The target was a bacterial limonene-1,2-epoxide hydrolase domain-containing protein.

Target sequence: MTPLETVNAFIQALENRNVDAAVALVSDNCEYDNVPMGKVFGPEAISTMLKPMIEGCSEVAWPVHREAATGNYVFNERTDKFHMPFGWLEIPVTGVWEVIDGKITLWRDYFDMQTYLKQLPSA

Starting antibody Fv, numbered sequentially along each chain: VH: QVQLVQSGAEVKKPGSSVKVSCKASGGTLSGYFIHWVRQAPGQGLEWMGEILPTYDVPDYNQRFKGRVTITADESTSTAYMELSSLRSEDTAVYYCARSDSKTIFRYFDIWGQGTLVTVSS VL: DIVMTQTPLSLSVTPGQPASISCRSSQSDPEYLLWARLHWYLQKPGQSPQLLIYELSKRASGVPDRFSGSGSGTDFTLKISRVEAEDVGVYYCMQSYGRLYTFGQGTKLEIK

Predicted structure:
Amino acid sequence: MTPLETVNAFIQALENRNVDAAVALVSDNCEYDNVPMGKVFGPEAISTMLKPMIEGCSEVAWPVHREAATGNYVFNERTDKFHMPFGWLEIPVTGVWEVIDGKITLWRDYFDMQTYLKQLPSA
Amino acid sequence: QVQLVQSGAEVKKPGSSVKVSCKASGGTLSGYFIHWVRQAPGQGLEWMGEILPTYDVPDYNQRFKGRVTITADESTSTAYMELSSLRSEDTAVYYCARSDSKTIFRYFDIWGQGTLVTVSS
Amino acid sequence: DIVMTQTPLSLSVTPGQPASISCRSSQSDPEYLLWARLHWYLQKPGQSPQLLIYELSKRASGVPDRFSGSGSGTDFTLKISRVEAEDVGVYYCMQSYGRLYTFGQGTKLEIK
């Protein structure tokens, strides 16, 4: 698979709510950087972060609006949508990815933290 | 190993205010919520509010609305809780605690040692 | 407002015997329940609360395997398979839902 095909397969796995299939596409030392929240490394840590969110909603839709690839790098602009009990949680995201030998080695997401927090139930 | 170290005990008059500090030692506030929870003598735990220091985004329990202000200074790894218009019923131990912002099912993994605030005339 | 109700409020147990503490949520909306998670804390005498169980059944670092959490819907249980002297304290459940955090009233565990 090309780097672009690898990233889109990862996104499709998450849209199918199959976290195990998604993390099978990451390298052992993959950096997952949710820039407003911080970094974790490797498939086990990534799975631990993703499963509560993915399993906590009834539908996952991550439409990719724009994408480009150059060498081992992939860039996408997407909206990460999660169908929650309080409605759709929708987060505009720009992602920077690196893929080496068919494995994602970097997944860095830029998004607005307040846009996320304002959609959560609060006191 | 990260520790949350709180300021010392306070004795206050009714109608005054108190400001309690909570410093992260051996780590950072980046990527963590800081929560404030109080415990009146012989009573249970009561969540007061939280802040995400990196983005200065507080949220408050409506029971304390208008009396509590939660702030943070990420450069010093310190969060603060200020409670105003103190009453004798506010006599309690005040705890800070943290939770990881990377999950939406937040739990408090590390707690401060607590700060006794006594409100008496 | 959501209320977390613990039973019993006090429990006296002979060392080596099992203990069970229940926690019940007043919120029964099925969509809320998909998004809420239940955690347990122990406050030993004279100490701060400490994380015991998170996300229903996961043990915090250093917590012995004699502690287990379970439940579904509105009803949750903390079990101690064999109570030991160091287990004395007050046990609190807490439900998290977005930016909302609600403690139960606590269960005091004592040794007979």
């Amino acid at each position: 698979m090309t780097p672009l095909e690898t990233v889109n397969a990862f996104i499709q796995a998450l849209e199918n709510r199959n976290v195990d299939a998604a993390v099978a596409l990451v390298s052992d030392n993959c950096e997952y950087d949710n820039v407003p929240m911080g970094k974790v490394f490797g498939p086990e840590a990534i799975s631990t972060m993703l499963k509560p969110m993915i399993e906590g909603c009834s539908e996952v839709a991550w439409p990719v609006h724009r994408e480009a690839a150059t060498g081992n790098y992939v860039f996408n602009e997407r909206t990460d949508k999660f169908h929650m009990p309080f409605g759709w949680l929708e987060i505009p995201v720009t992602g920077v990815w690196e893929v080496i030998d068919g494995k994602i080695t970097l997944w860095r997401d830029y998004f607005d933290m307040q846009t996320y927090l304002k959609q959560l139930p609060s006191a | 190993q990260v520790q949350l170290v709180q300021s010392g005990a306070e004795v206050k008059k009714p109608g005054s205010s108190v400001k309690v500090s909570c410093k992260a030692s051996g780590g950072t506030l980046s990527g963590y919520f800081i929560h404030w929870v109080r415990q009146a003598p012989g009573q249970g735990l009561e969540w007061m509010g939280e802040i995400l220091p990196t983005y200065d985004v507080p949220d408050y329990n409506q029971r304390f609305k208008g009396r509590v202000t939660i702030t943070a200074d990420e450069s010093t790894s310190t969060a603060y809780m200020e409670l105003s218009s103190l009453r004798s019923e506010d006599t309690a131990v005040y705890y800070c605690a943290r939770s990881d912002s990377k999950t939406i099912f937040r739990y408090f993994d590390i707690w401060g040692q607590g700060t006794l605030v006594t409100v008496s005339s | 407002d959501i209320v977390m109700t613990q039973t019993p409020l006090s429990l006296s147990v002979t060392p080596g015997q099992p203990a069970s503490i229940s926690c019940r949520s007043s919120q029964s909306d099925p969509e809320y329940l998909l998004w809420a998670r239940l955690h347990w804390y122990l406050q030993k005498p004279g100490q701060s609360p400490q994380l015991l169980i998170y996300e229903l059944s996961k043990r915090a670092s250093g917590v012995p395997d004699r502690f287990s959490g379970s439940g579904s819907g509105t009803d949750f249980t903390l079990k101690i398979s064999r109570v030991e002297a160091e287990d004395v304290g007050v046990y609190y459940c807490m439900q998290s839902y977005g930016r909302l955090y609600t403690f139960g009233q606590g269960t005091k565990l004592e040794i007979k």

All structures and binding outcomes reported here came from computation, not experiment.

## Variant 1: VL R99N

The CDR-L3 replacement VL R99N was predicted to be strongly deleterious. The arginine had rested against target L120 and S122 and shared a main-chain hydrogen bond with P121. The variant could not be placed reliably on the target, so its contacts were unknown, but asparagine may have been too short to cover this loop.

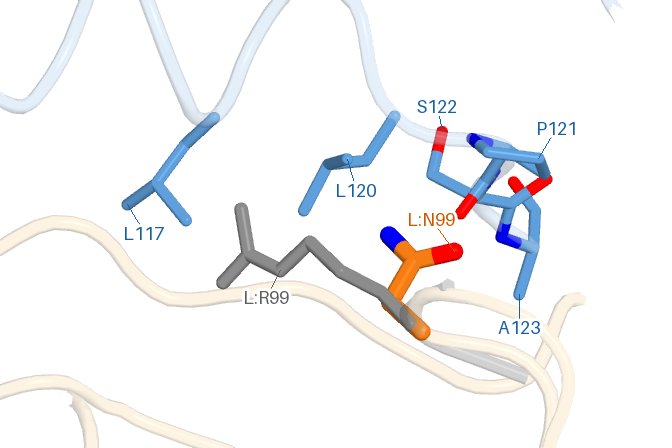
VL R99N is overlaid on the incumbent's pose near target L120, P121 and S122, with the old side chain gray, the new one orange and target residues blue. These views use one predicted model apiece and draw its polar contacts as dashes; the description keeps to bonds found in a majority of the models.

## Variant 2: VH F105D

Predicted affinity was lower with VH F105D in CDR-H3. Phenylalanine had lain against P52 in a target helix, whereas aspartate only grazed it. A small, charged group was probably a poor partner for the nonpolar proline ring.

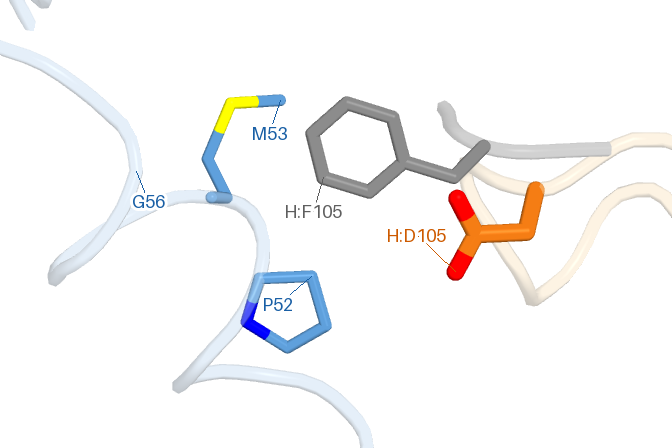
VH F105D is shown with target P52, M53 and G56.

## Variant 3: VL R99V

VL R99V gave much lower predicted affinity. No dependable model of the complex emerged to show what became of the contacts with target L120, P121 and S122. Valine, like asparagine, lacks arginine's length and positive charge, and either property may have mattered.

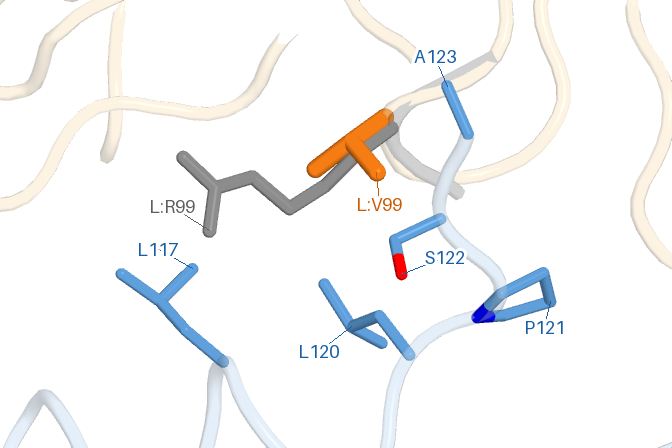
VL R99V is overlaid on the incumbent's pose beside target L120, P121 and S122.

## Variant 4: VH Y55K

In CDR-H2, VH Y55K was predicted to be highly deleterious. Tyrosine had contacted target P36 and M113, bridging a loop and a helix. The variant's binding mode was uncertain, but a flexible, charged lysine plausibly suited these nonpolar residues less than a broad ring did.

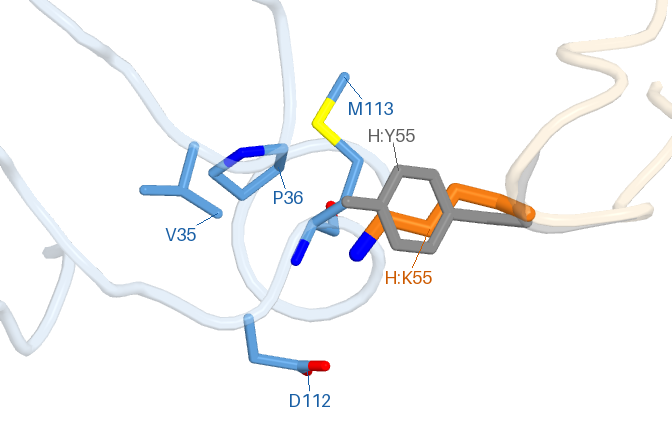
VH Y55K is superimposed on the incumbent's pose near target P36 and M113.

## Variant 5: VH Y55F and VL R99H

Combining VH Y55F with VL R99H sharply lowered predicted affinity. The tyrosine had met target P36 and M113, and the arginine L120 through S122, but no reliable contacts could be assigned to their replacements. Phenylalanine kept the ring without its hydroxyl, while histidine was shorter than arginine and likely uncharged. Their effects could not be separated.

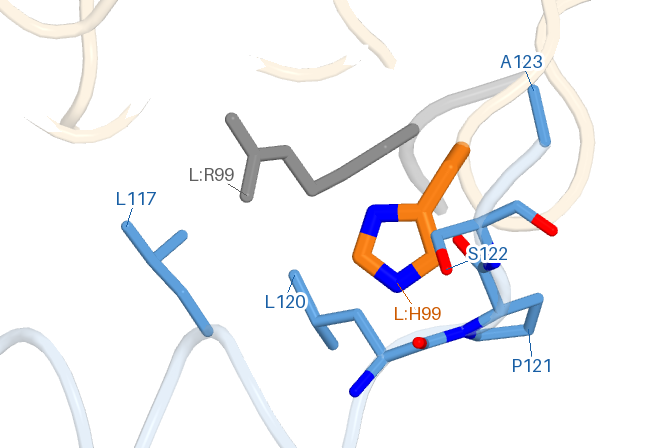
VL R99H is overlaid on the incumbent's pose with target L120, P121 and S122.

## Variant 6: VH F33T and VH L52D

The pair VH F33T and VH L52D was predicted to be strongly deleterious. The original residues, in CDR-H1 and CDR-H2, had covered L117 and M113, respectively, on one face of a target helix. The variant had no well-defined placement. Smaller polar groups probably matched this hydrophobic face poorly, although neither replacement was tested alone.

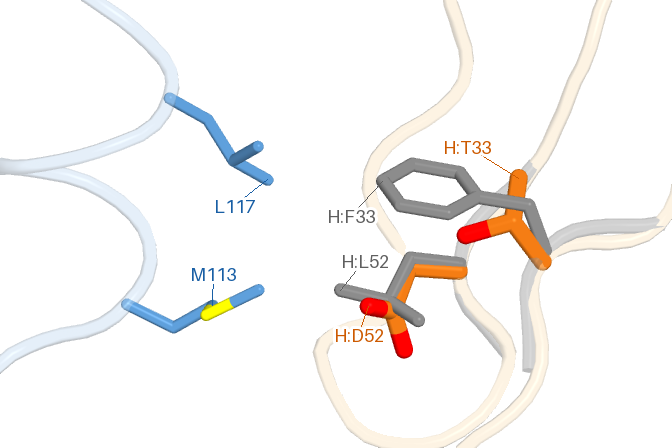
VH F33T and VH L52D are superimposed on the incumbent's pose beside target M113 and L117.

## Variant 7: VL W35K and VL R99Y

With VL W35K and VL R99Y, predicted affinity was far lower, and the starting design remained the incumbent. The CDR-L1 tryptophan had spanned target M53, G56, M84, P85 and F86, while the arginine had engaged L120 through S122. The new complex could not be modelled with confidence. Losing either the broad aromatic surface or the arginine could have contributed.

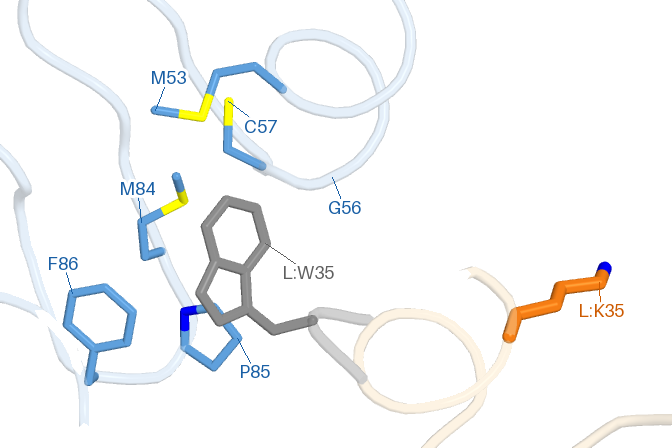
VL W35K is overlaid on the incumbent's pose among target M53, G56, M84, P85 and F86.

## Variant 8: VH I104L and VL Y32F

Together, VH I104L and VL Y32F were predicted to be neutral and were not retained. In CDR-H3, isoleucine's contact with target M53 gave way to leucine's glancing contacts with M84, Y116 and L120. In CDR-L1, either aromatic residue only brushed target P85. These conservative replacements appeared to disturb little that mattered.

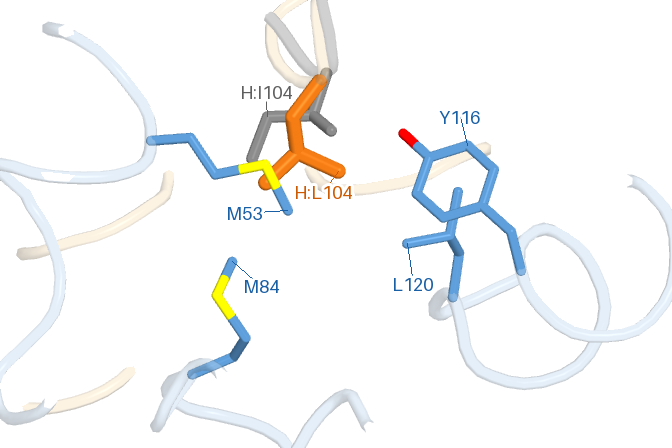
VH I104L is shown with target M53, M84, Y116 and L120.

## Variant 9: VH V57I

VH V57I in CDR-H2 was predicted to be beneficial, and this variant became the incumbent. Isoleucine kept valine's contacts with target Q114 and L117 and also reached M113. Elsewhere, VL R99 gained contact with target L117. The extra carbon probably allowed a closer fit against the helix.

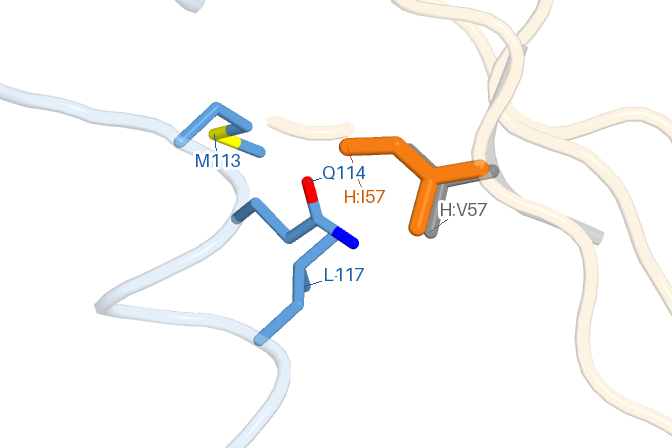
VH V57I appears beside target M113, Q114 and L117.

## Variant 10: VL L34K and VL G98F

Predicted affinity was higher with VL L34K and VL G98F, and both were carried forward. In CDR-L1, leucine had scarcely reached target G56, whereas lysine lay against it and hydrogen-bonded to its backbone. In CDR-L3, glycine had skirted target L120 and P121, whereas phenylalanine engaged both, along with M84 and F86. VL W35 also gained contact with target P52. The hydrogen bond and the filling of a hydrophobic gap were both plausible causes, but neither was isolated.

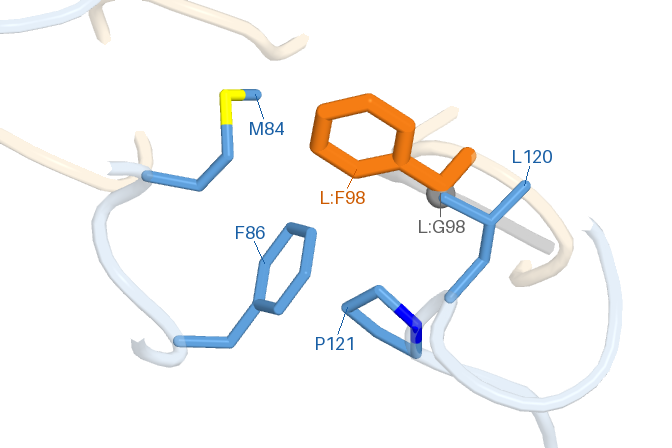
VL G98F is shown among target M84, F86, L120 and P121.

## Variant 11: VH F33L and VH K102S

VH F33L with VH K102S was predicted to be severely deleterious. Leucine lost phenylalanine's contact with target L117 and found no consistent partner. In CDR-H3, serine kept lysine's contact with target M37 but not those with G38 and M49. Reduced reach at either position could have explained the result.

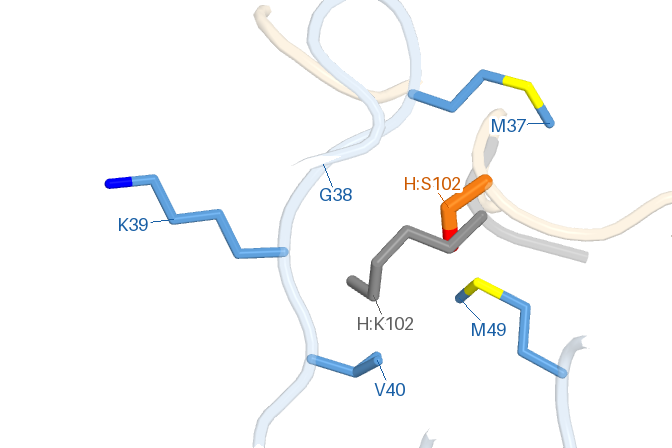
VH K102S appears with target M37, G38, K39, V40 and M49.

## Variant 12: VH S101I

The CDR-H3 replacement VH S101I gave higher predicted affinity and joined the incumbent. Serine had made only marginal contact with target M37, while isoleucine settled against both M37 and M113. A larger nonpolar side chain presumably buried more of these methionines.

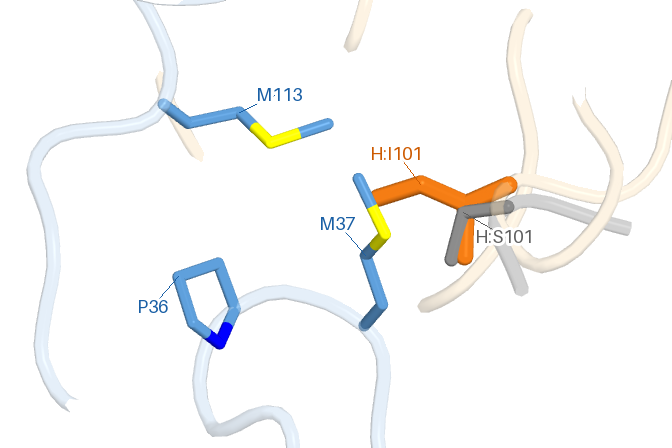
VH S101I is shown beside target P36, M37 and M113.

## Variant 13: VH D59K and VL W35S

The combination of VH D59K and VL W35S was predicted to be deleterious. In CDR-H2, aspartate had grazed target S122 and A123, whereas lysine hydrogen-bonded to the backbone of L120 and P121. Serine exchanged tryptophan's coverage of target P52, M53, G56, C57, M84 and P85 for a hydrogen bond to the P52 backbone.

Other contacts shifted too. VH I104 gained target P52 and VL E31 gained G56 and C57, while VH K102 lost target G38 and VL K34 lost its hold on G56. The new hydrogen bonds apparently did not offset the losses, though neither replacement could be held solely responsible.

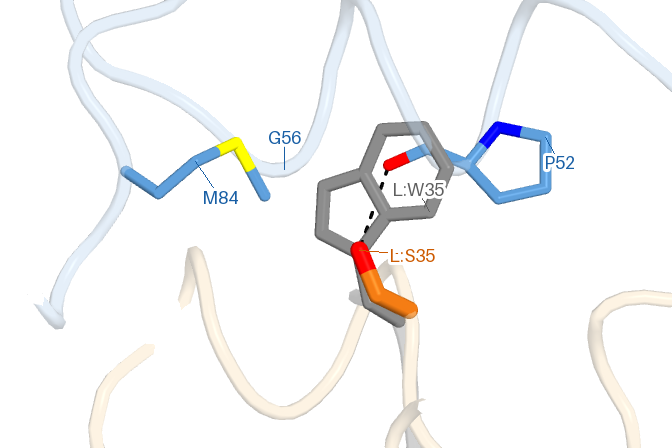
VL W35S is shown near target P52, G56 and M84, with the incumbent overlaid on the variant's pose.

## Variant 14: VL R99K

VL R99K was predicted to be neutral, so arginine stayed. Lysine preserved the contacts with target L120 and S122, the main-chain bond with P121, and a hydrogen bond that arginine had by then formed to the L117 backbone. Only the packing against target L117 was lost. Set beside asparagine and valine, which were tested in an earlier background, this suggested a need for a long, positively charged side chain.

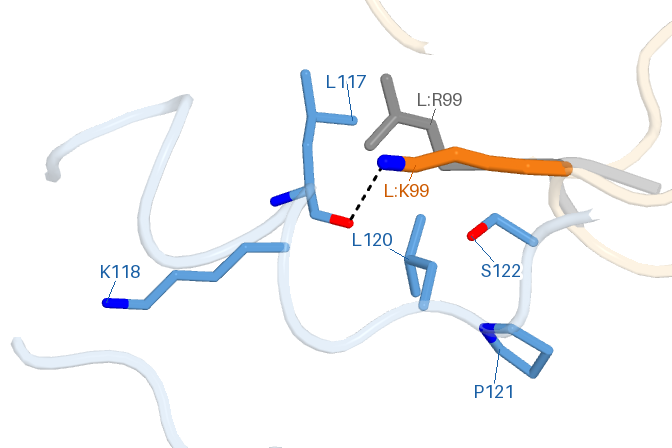
VL R99K appears with target L117, L120, P121 and S122.

## Variant 15: VH I57S

VH I57S lowered predicted affinity. Isoleucine's packing across target M113, Q114 and L117 gave way to a hydrogen bond from serine to Q114. VH Y55 gained a backbone hydrogen bond to target Q114, and framework residue VH W47 lost contact with target A123. Nonpolar bulk seemed more useful here than polar bonding, consistent with isoleucine's advantage over valine.

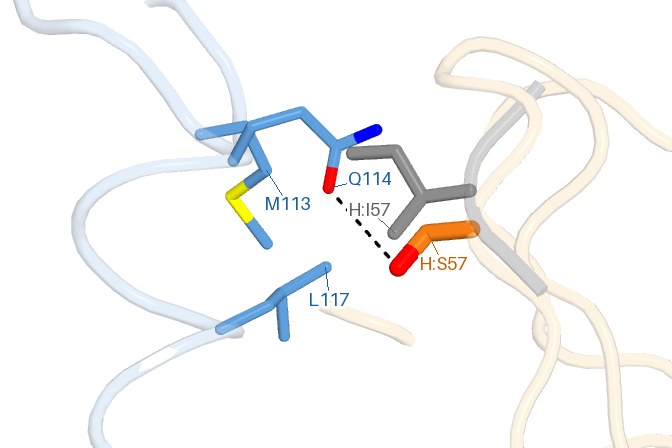
VH I57S is shown with target M113, Q114 and L117.

## Variant 16: VH I101V and VL E31I

Predicted affinity was essentially unchanged by VH I101V with VL E31I, and the incumbent stood. Valine kept the contact with target M37 but lost M113, while the CDR-L1 isoleucine met target P85 as glutamate had. Covering target M37 may have sufficed, or the replacements may have offset each other.

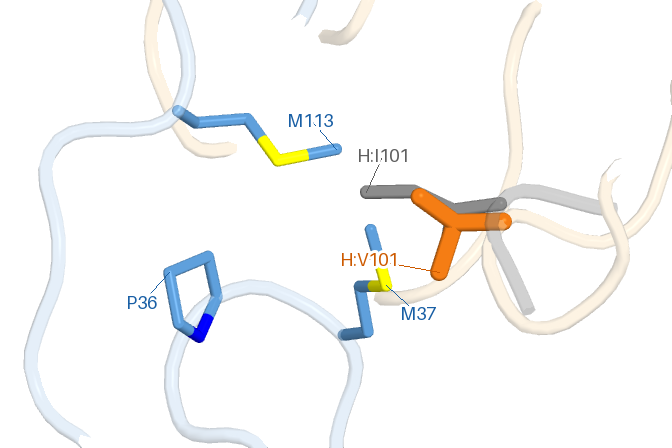
VH I101V appears beside target P36, M37 and M113.

## Variant 17: VH I57V and VL Y97W

Pairing VH I57V with VL Y97W was predicted to be deleterious. Valine retained target Q114 and L117 but lost M113. In CDR-L3, tryptophan added target P85 to tyrosine's contact with P121. VL K34 lost its hydrogen bond to target G56, VL R99 lost its bond to P121 and contact with S122, and VH I104 gained target P52. The outcome agreed with the earlier preference for isoleucine at VH 57, but the tryptophan's own effect remained unresolved.

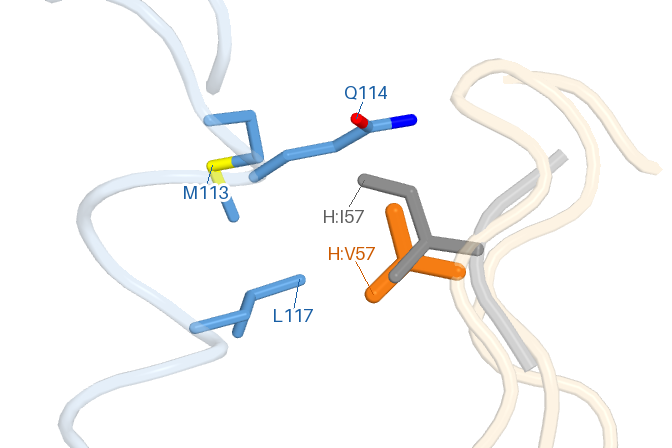
VH I57V is shown near target M113, Q114 and L117.

## Final design

The best design carried VH V57I, VH S101I, VL L34K and VL G98F. Its predicted affinity was much higher than that of the start, and its interface was modelled with confidence.

Final sequence: VH: QVQLVQSGAEVKKPGSSVKVSCKASGGTLSGYFIHWVRQAPGQGLEWMGEILPTYDIPDYNQRFKGRVTITADESTSTAYMELSSLRSEDTAVYYCARSDIKTIFRYFDIWGQGTLVTVSS VL: DIVMTQTPLSLSVTPGQPASISCRSSQSDPEYLKWARLHWYLQKPGQSPQLLIYELSKRASGVPDRFSGSGSGTDFTLKISRVEAEDVGVYYCMQSYFRLYTFGQGTKLEIK

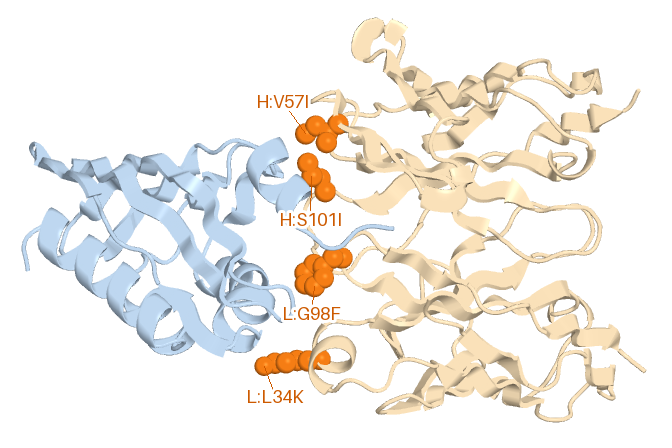
The whole final complex is shown with the target pale blue, the binder pale orange and side chains that differ from the start as orange spheres.

## What the predictions favored

The predictions favored nonpolar coverage of the target's M113 and L117 helix face and nearby P36 and M37. This came from isoleucines at VH 57 and 101, leucine at VH 52, and aromatic rings at VH 33 and 55. Large aromatics also suited the surface running from target P52 across M84 and F86 to P121, which was served by VH F105, VL W35 and VL F98. A long, basic residue was preferred at VL 99, beside target L120 through S122, while VL K34 supplied a hydrogen bond to the target G56 backbone. Support for VH 33 and 52, VL 34, 35 and 98, and the long lysine at VH 102 came only from paired replacements.

The predictions disfavored short side chains at VL 99, charged residues in place of the rings at VH 55 and 105, and the exchange of broad hydrophobic contact for a small polar side chain, even one that formed a new hydrogen bond.